# Editing a nanobody against the antiterminator Rof

The target is the transcriptional antiterminator Rof, from Gammaproteobacteria incertae sedis.

Target sequence: MSDDYTPIDCGLYSRFEVAIMHRCRLRLSWSDVTGTAHIDTVMPLDLETREGSEYLIAESSLGDAIRLRLDLITSFDPVDECIE

Starting nanobody, numbered sequentially rather than by an antibody scheme: QVKLQQSGGGLVQPGGSLRLSCAASESIPNIYISGWYRQAPGNQRELVATILSSGMTYYADSVKGRFTISRDNAKNTVYLQMNNLEPGDTAVYYCNLRSIDYSGRVLDYWGQGTQVTVSS

Folding the sequences together gives this model.
Amino acid sequence: MSDDYTPIDCGLYSRFEVAIMHRCRLRLSWSDVTGTAHIDTVMPLDLETREGSEYLIAESSLGDAIRLRLDLITSFDPVDECIE
Amino acid sequence: QVKLQQSGGGLVQPGGSLRLSCAASESIPNIYISGWYRQAPGNQRELVATILSSGMTYYADSVKGRFTISRDNAKNTVYLQMNNLEPGDTAVYYCNLRSIDYSGRVLDYWGQGTQVTVSS
Repeated sequence: MSDDYTPIDCGLYSRFEVAIMHRCRLRLSWSDVTGTAHIDTVMPLDLETREGSEYLIAESSLGDAIRLRLDLITSFDPVDECIE
Repeated sequence: QVKLQQSGGGLVQPGGSLRLSCAASESIPNIYISGWYRQAPGNQRELVATILSSGMTYYADSVKGRFTISRDNAKNTVYLQMNNLEPGDTAVYYCNLRSIDYSGRVLDYWGQGTQVTVSS
């Protein structure tokens, strides 16, 4: 179920691009592939497409790199003042 | 430790050009994002330009069309070409690189800063 990637809205994808390019921290919530909910304040680093799925590459609040499948992100809010 | 060495700043008249360089002392693996910031006296640091590993670029509105960010991976160097400089471009310019090391930690590298002064 959670392994089937559904492309996100292109407007939402563009918001991730803007956040990366503007170096904006994001407060994200997401569900992992096991269904467990997460929330963290991250620094987005890049977007990556791999085997037909799209991912956000980000730095967690603990300094670790994380890869988040875009369709599993349930909300995000820029922390800094960023142009969307 | 990896060090970023900046060069290329200085004093220039309005309308002039400068090219800033930011060279890493050794190869940095997995650089995802690089950029330039600037800070004028009494102001907060502001983002000037960003370049992603894909080559995609972003520029602050105040420098669009005048500044160009580029990267030479063979030389481990990021550049900022600044054309048609204005007095408002006067600031200390800082380069920044972010990478992910082999253990999955995000590493953040900053240059020492380069003064750019545009006198009118």

Every structure and outcome here is a computed prediction, not a laboratory measurement.

## 1. R98I+I100F

Problem: What happens when two CDR3 positions in the starting design take new hydrophobic side chains, R98I+I100F?

Solution: The result is a large predicted loss. The binder's R98 had formed a salt bridge with Rof's E59, while its I100 lay against Rof's L45 and A65. The candidate has no reliable pose, and neither edit can be blamed individually.

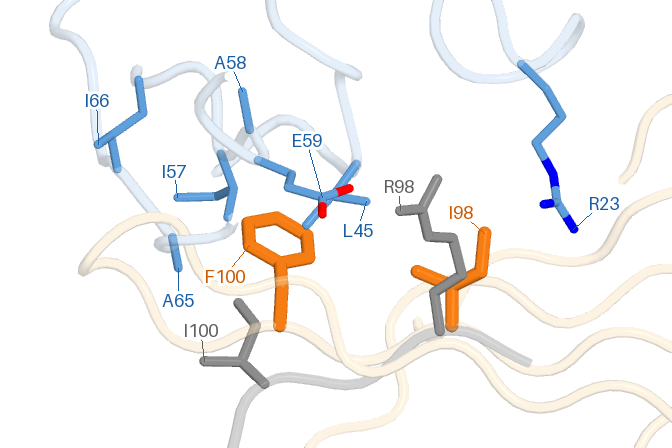
R98I+I100F overlaid on the earlier pose near Rof's L45, E59 and A65, with old side chains gray, new ones orange and target residues blue. Only one of the repeated predictions is pictured each time, with dashes for its possible hydrogen bonds; only those that persist from model to model count as bonds in the text.

## 2. R98P

Problem: How does proline at CDR3 position 98, R98P, compare with the starting design?

Solution: It is a better predicted binder and becomes the working design. The salt bridge to Rof's E59 gives way to a nonpolar contact with Rof's L45, which the binder's I33 now also reaches. The binder's S34 loses its backbone hydrogen bond to Rof's R23. Covering the leucine, perhaps with a stiffer loop, seems to outweigh the lost polar interactions.

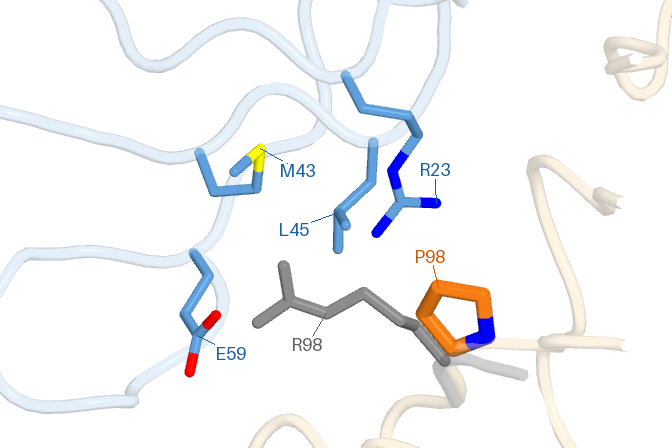
R98P with Rof's R23, L45 and E59.

## 3. L52I

Problem: Does it matter if a CDR2 leucine becomes its isomer, L52I?

Solution: It does, with a large predicted loss. The leucine rests on Rof's helical residues I20 and M21, whereas the isoleucine candidate cannot be placed with confidence. Both side chains are hydrophobic and equal in size, so shape is the likely issue.

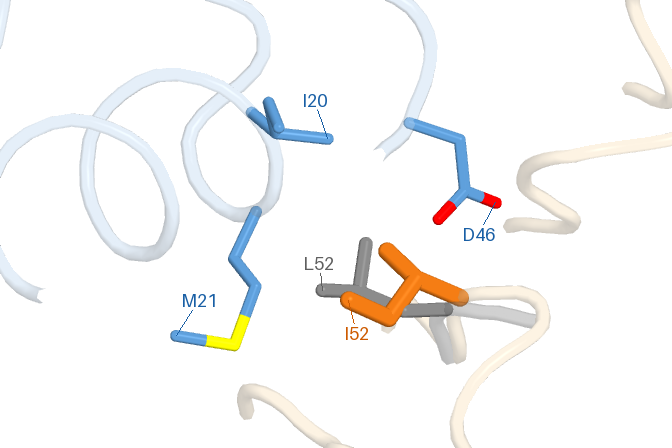
L52I superimposed on the earlier pose, beside Rof's I20 and M21.

## 4. L52Y

Problem: What about an aromatic ring at the same position, L52Y?

Solution: This is a far poorer predicted binder. No dependable pose emerges to replace leucine's fit against Rof's I20 and M21. Tyrosine is longer and flatter, again suggesting that a nonpolar surface needs the proper shape here.

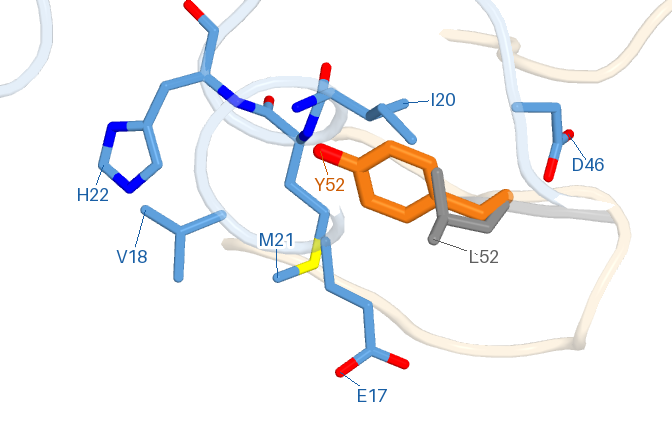
L52Y overlaid on the earlier pose, near Rof's E17, I20 and M21.

## 5. L52M+I100T

Problem: How does the design respond to a flexible side chain in CDR2 and a small polar one in CDR3, L52M+I100T?

Solution: A large predicted loss follows. The edits replace the leucine on Rof's I20 and M21 and the isoleucine on Rof's A65, and the docking becomes uncertain. Methionine may miss leucine's fit as well, but I100T could equally be responsible.

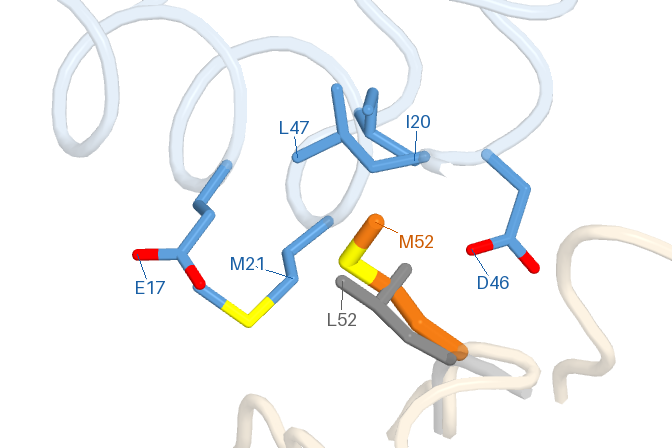
L52M on the earlier pose, with Rof's I20 and M21.

## 6. Y58Q

Problem: What comes of exchanging a CDR2 tyrosine for glutamine, Y58Q?

Solution: The candidate is a much poorer predicted binder. The tyrosine lies against Rof's M21 and H22, and without it no convincing complex forms in the model. A flexible amide probably cannot replace the broad face that a ring offers to methionine and histidine.

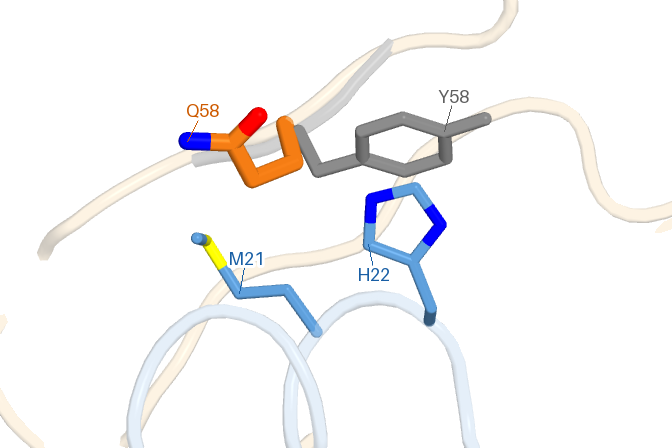
Y58Q superimposed on the earlier pose, next to Rof's M21 and H22.

## 7. G104T

Problem: What is the effect of giving a CDR3 glycine a side chain, G104T?

Solution: With threonine, the predicted loss is large. The glycine makes a backbone-to-backbone hydrogen bond with Rof's strand residue A65, while the candidate lacks a trustworthy pose. Threonine branches close to the main chain and may resist the loop conformation this pairing needs.

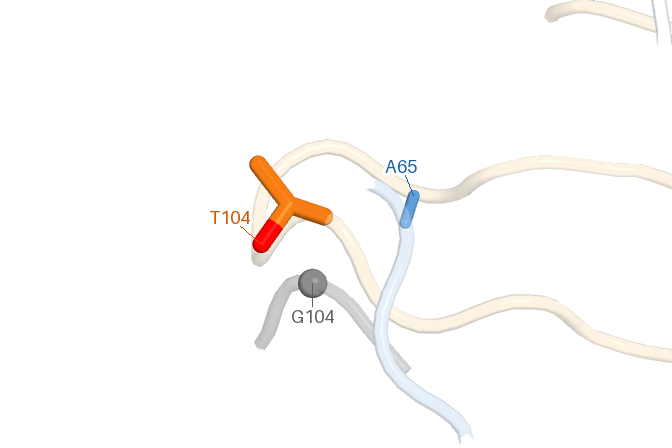
G104T beside Rof's A65.

## 8. Y58L+G104Q

Problem: How do leucine in CDR2 and glutamine in CDR3 fare together, Y58L+G104Q?

Solution: They make a far poorer predicted binder. The ring against Rof's M21 and H22 is removed, as is the glycine paired with Rof's A65, and no pose is well supported. Each position has already proved sensitive, so either edit could account for this.

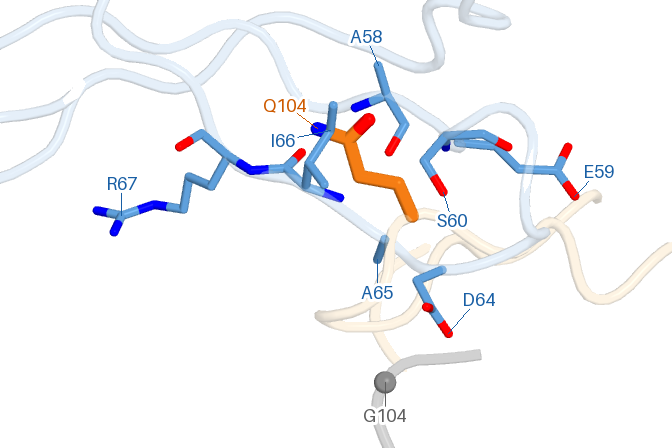
G104Q overlaid on the earlier pose, near Rof's D64, A65 and R67.

## 9. I33N+G104N

Problem: What does asparagine do when placed in both CDR1 and CDR3, I33N+G104N?

Solution: The pair brings a predicted gain and is carried into the working design. The binder's N33 stays against Rof's I20 and, like the isoleucine, hydrogen-bonds to Rof's D46 through its backbone. Its amide now bonds to the backbone of Rof's L45. The binder's N104 keeps the main-chain pairing with Rof's A65, adds a side-chain hydrogen bond to that backbone and nestles against the alanine.

Elsewhere, the binder's Y37 gains contacts with Rof's M21 backbone, R23 and I83, while its T50 loses a hydrogen bond to Rof's M21 and its L52 leaves Rof's I20. Short amides plausibly suit these exposed backbone groups, and asparagine tolerates many of glycine's conformations, but the credit cannot be divided between the edits.

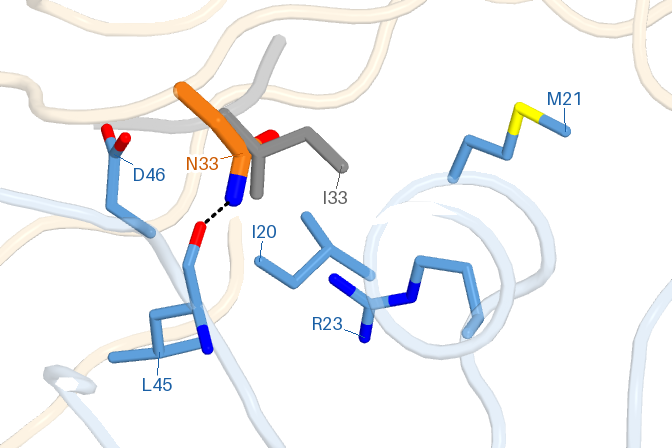
I33N with Rof's I20, R23, L45 and D46.

## 10. P98G+D108E

Problem: Where does a more flexible CDR3 with a longer acidic side chain, P98G+D108E, leave the design?

Solution: It ends up a poorer predicted binder. Glycine gives up proline's contact with Rof's L45, while glutamate preserves aspartate's salt bridge to Rof's R23. The binder's N33 and Y37 also each lose a hydrogen bond. The missing proline is a plausible cause, though it is not tested alone.

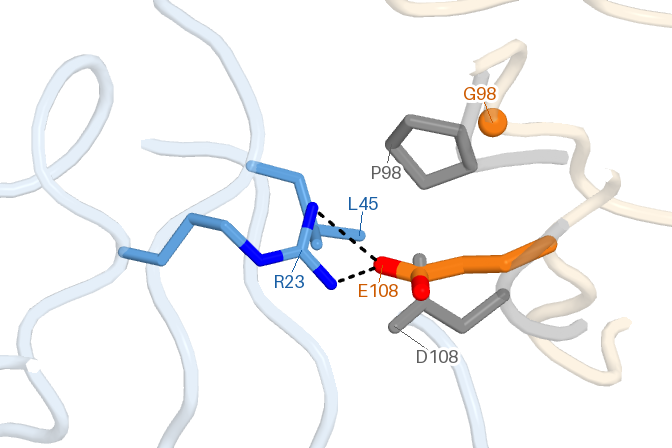
P98G+D108E with Rof's R23 and L45.

## 11. S34W

Problem: What follows from putting a bulky tryptophan in CDR1, S34W?

Solution: The outcome is a predicted loss. The serine has no lasting contact with Rof, and tryptophan only grazes Rof's R23. The binder's N33 trades its bond to Rof's D46 for bonds to Rof's I20 and R23, and the binder's Y37 loses contacts with Rof's M21 and R23. The ring appears to unsettle its neighbors while adding little.

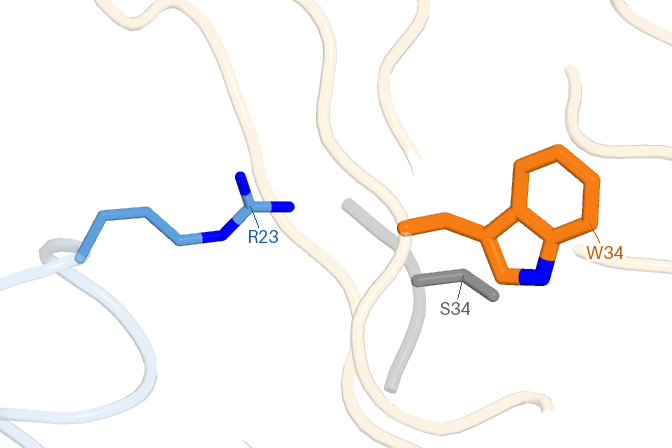
S34W next to Rof's R23.

## 12. T50Q+Y58L

Problem: How do two CDR2 edits, T50Q+Y58L, compare with the working design?

Solution: The predicted loss is large. Both positions still touch Rof's M21, but leucine lacks the hydrogen bond and close contact that the tyrosine now has with Rof's E17. The binder's Y37 also loses its hold on Rof's M21, R23 and I83. This fits a need for tyrosine's ring and hydroxyl, although T50Q may contribute.

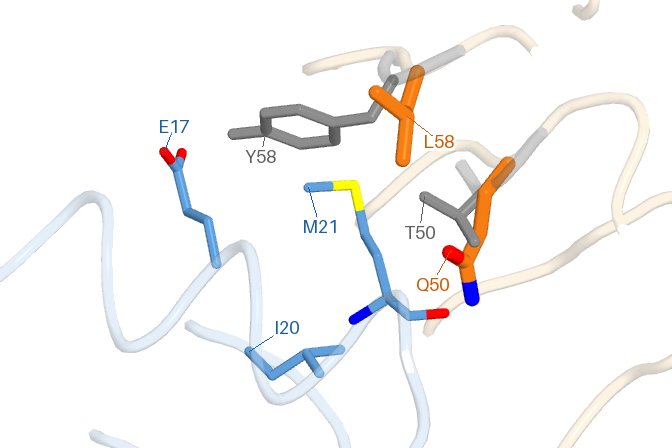
T50Q+Y58L with Rof's E17, I20 and M21.

## 13. R105Y

Problem: What changes when a CDR3 arginine becomes tyrosine, R105Y?

Solution: The candidate is a poorer predicted binder. Arginine forms a salt bridge with Rof's D64, lies along its G63 and hydrogen-bonds to the backbone of its L62. Tyrosine merely leans on that aspartate. This acidic spot seems to prefer a long, positively charged hydrogen-bond donor.

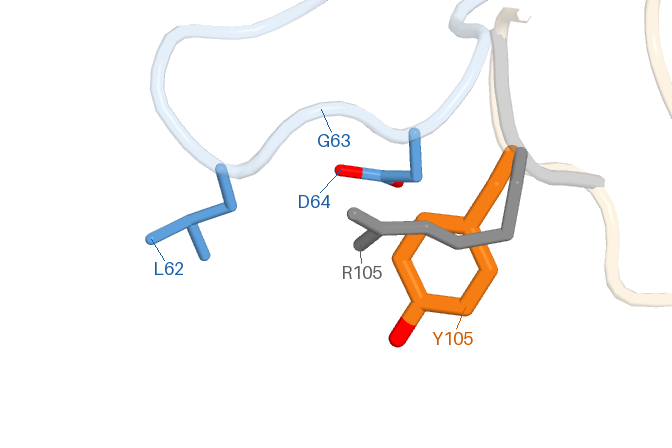
R105Y with Rof's L62, G63 and D64.

## 14. N33T

Problem: How does a different small polar residue in CDR1, N33T, perform?

Solution: It gives a predicted loss. Threonine retains asparagine's contacts with Rof's I20, L45 and D46 and even adds a hydrogen bond to that aspartate, so local contacts do not explain the result. The cost may lie in the binder's framework, where Y37 and W110 both part from Rof's I83, and Y37 also from Rof's R23.

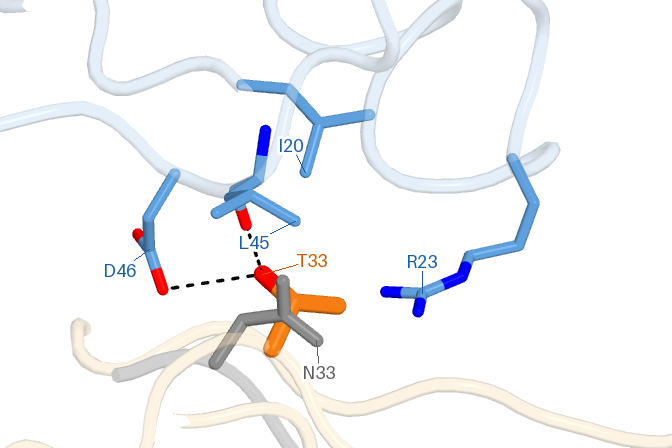
N33T among Rof's I20, R23, L45 and D46.

## 15. Y32L

Problem: What happens when a CDR1 tyrosine is replaced by leucine, Y32L?

Solution: This yields a better predicted binder, which takes over as the working design. Leucine keeps tyrosine's contacts with Rof's D46 and I57 and also reaches Rof's L45. A compact aliphatic side chain probably fits this largely nonpolar strand surface more closely than a flat ring.

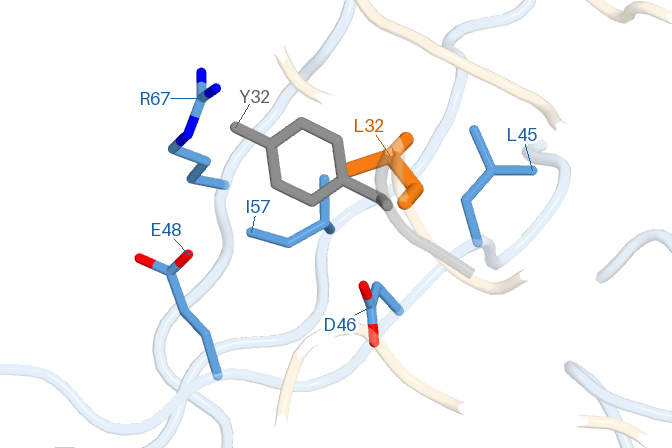
Y32L with Rof's L45, D46 and I57.

## 16. N30G+S99G

Problem: What is the effect of a glycine in each of CDR1 and CDR3, N30G+S99G?

Solution: Together they produce a predicted loss. Neither position touches Rof consistently before or after, and the binder's W110 actually gains a contact with Rof's R23. The contacts offer no explanation, though looser loops are one possibility.

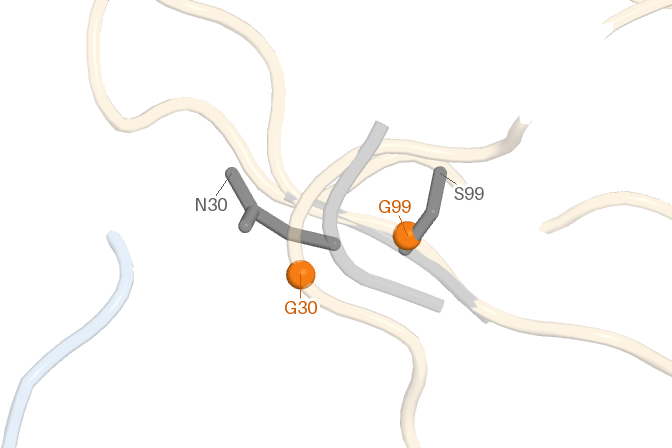
N30G+S99G, with no Rof residue close enough to be drawn.

## 17. V106N

Problem: How does asparagine fare in place of a CDR3 valine, V106N?

Solution: It makes a much poorer predicted binder. Valine sits among Rof's L45, E59 and A65 and pairs its backbone with Rof's G63. Asparagine stays near the leucine and hydrogen-bonds to the glutamate, but loses the alanine contact and the pairing. The binder's P98 also leaves Rof's L45. One new polar bond apparently cannot replace a hydrophobic anchor.

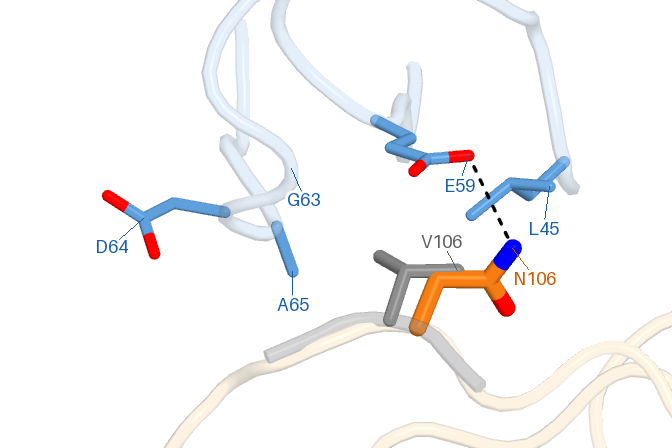
V106N with Rof's L45, E59, G63 and A65.

## 18. D108V

Problem: What comes of removing a negative charge from CDR3, D108V?

Solution: A predicted loss results. Aspartate's salt bridge to Rof's R23 disappears, and valine finds no stable partner. The binder's N33 and Y37 pick up hydrogen bonds to that arginine, but these neutral groups seem not to make up for the charge.

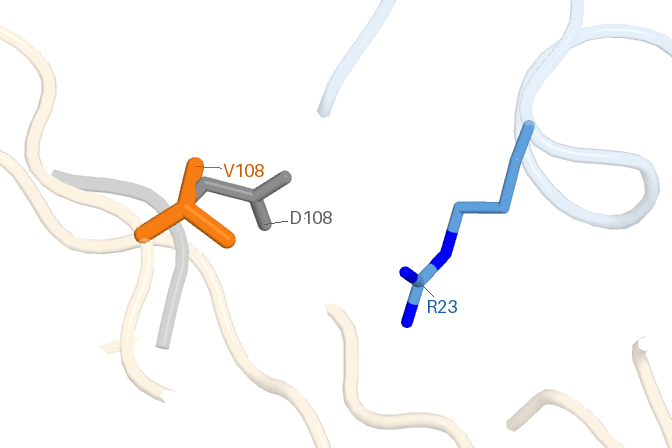
D108V beside Rof's R23.

## 19. I28V+S34W

Problem: How does the working design respond to one smaller and one larger side chain in CDR1, I28V+S34W?

Solution: It becomes a poorer predicted binder. Neither position holds a contact with Rof in either form, but the backbone of the binder's N33 loses its hydrogen bond to Rof's D46. The same bond vanished with S34W alone, which points to tryptophan while leaving the effect of I28V unknown.

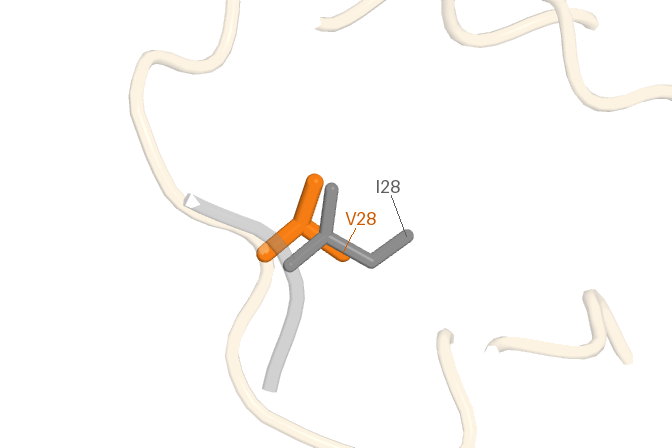
I28V, with no Rof residue near enough to be shown.

## What Rof wants from a binder

The best design is candidate 15, carrying Y32L+I33N+R98P+G104N. It is a far better predicted binder than the start, and its interface is modelled with confidence.

Final sequence: QVKLQQSGGGLVQPGGSLRLSCAASESIPNILNSGWYRQAPGNQRELVATILSSGMTYYADSVKGRFTISRDNAKNTVYLQMNNLEPGDTAVYYCNLPSIDYSNRVLDYWGQGTQVTVSS

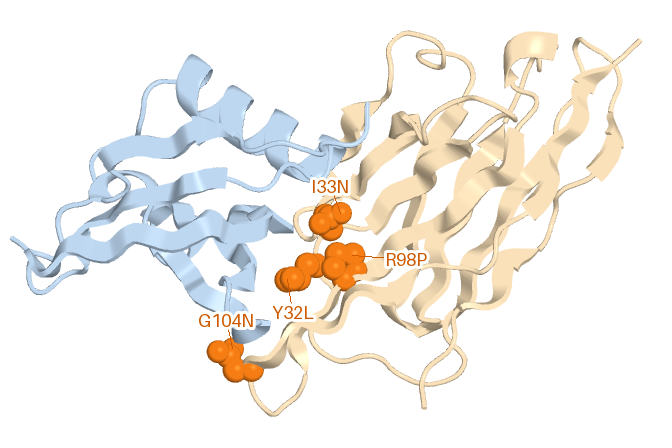
The final complex, with Rof pale blue, the nanobody pale orange and the side chains that differ from the start as orange spheres.

The predictions favor compact nonpolar side chains around Rof's L45, supplied by the binder's L32, P98 and V106. They also favor hydrogen bonds to Rof's exposed backbone: the binder's N33 meets Rof's L45, and its N104 and V106 pair with Rof's A65 and G63. The two asparagines are supported as a pair.

On Rof's helix, the favored arrangement sets the binder's Y58 against Rof's E17 and M21, with the binder's Y37, L47 and T50 also meeting that methionine. Leucine remains the choice at binder position 52, although it has no steady contact in the final model and its replacements were tried only earlier.

Opposite charges are favored at two sites, the binder's R105 facing Rof's D64 and the binder's D108 facing Rof's R23, whereas the salt bridge to Rof's E59 is dispensable. The predictions argue against tryptophan at binder position 34, threonine at 33 or 104, asparagine at 106, losing the ring at 58 and adding glycines to the loops.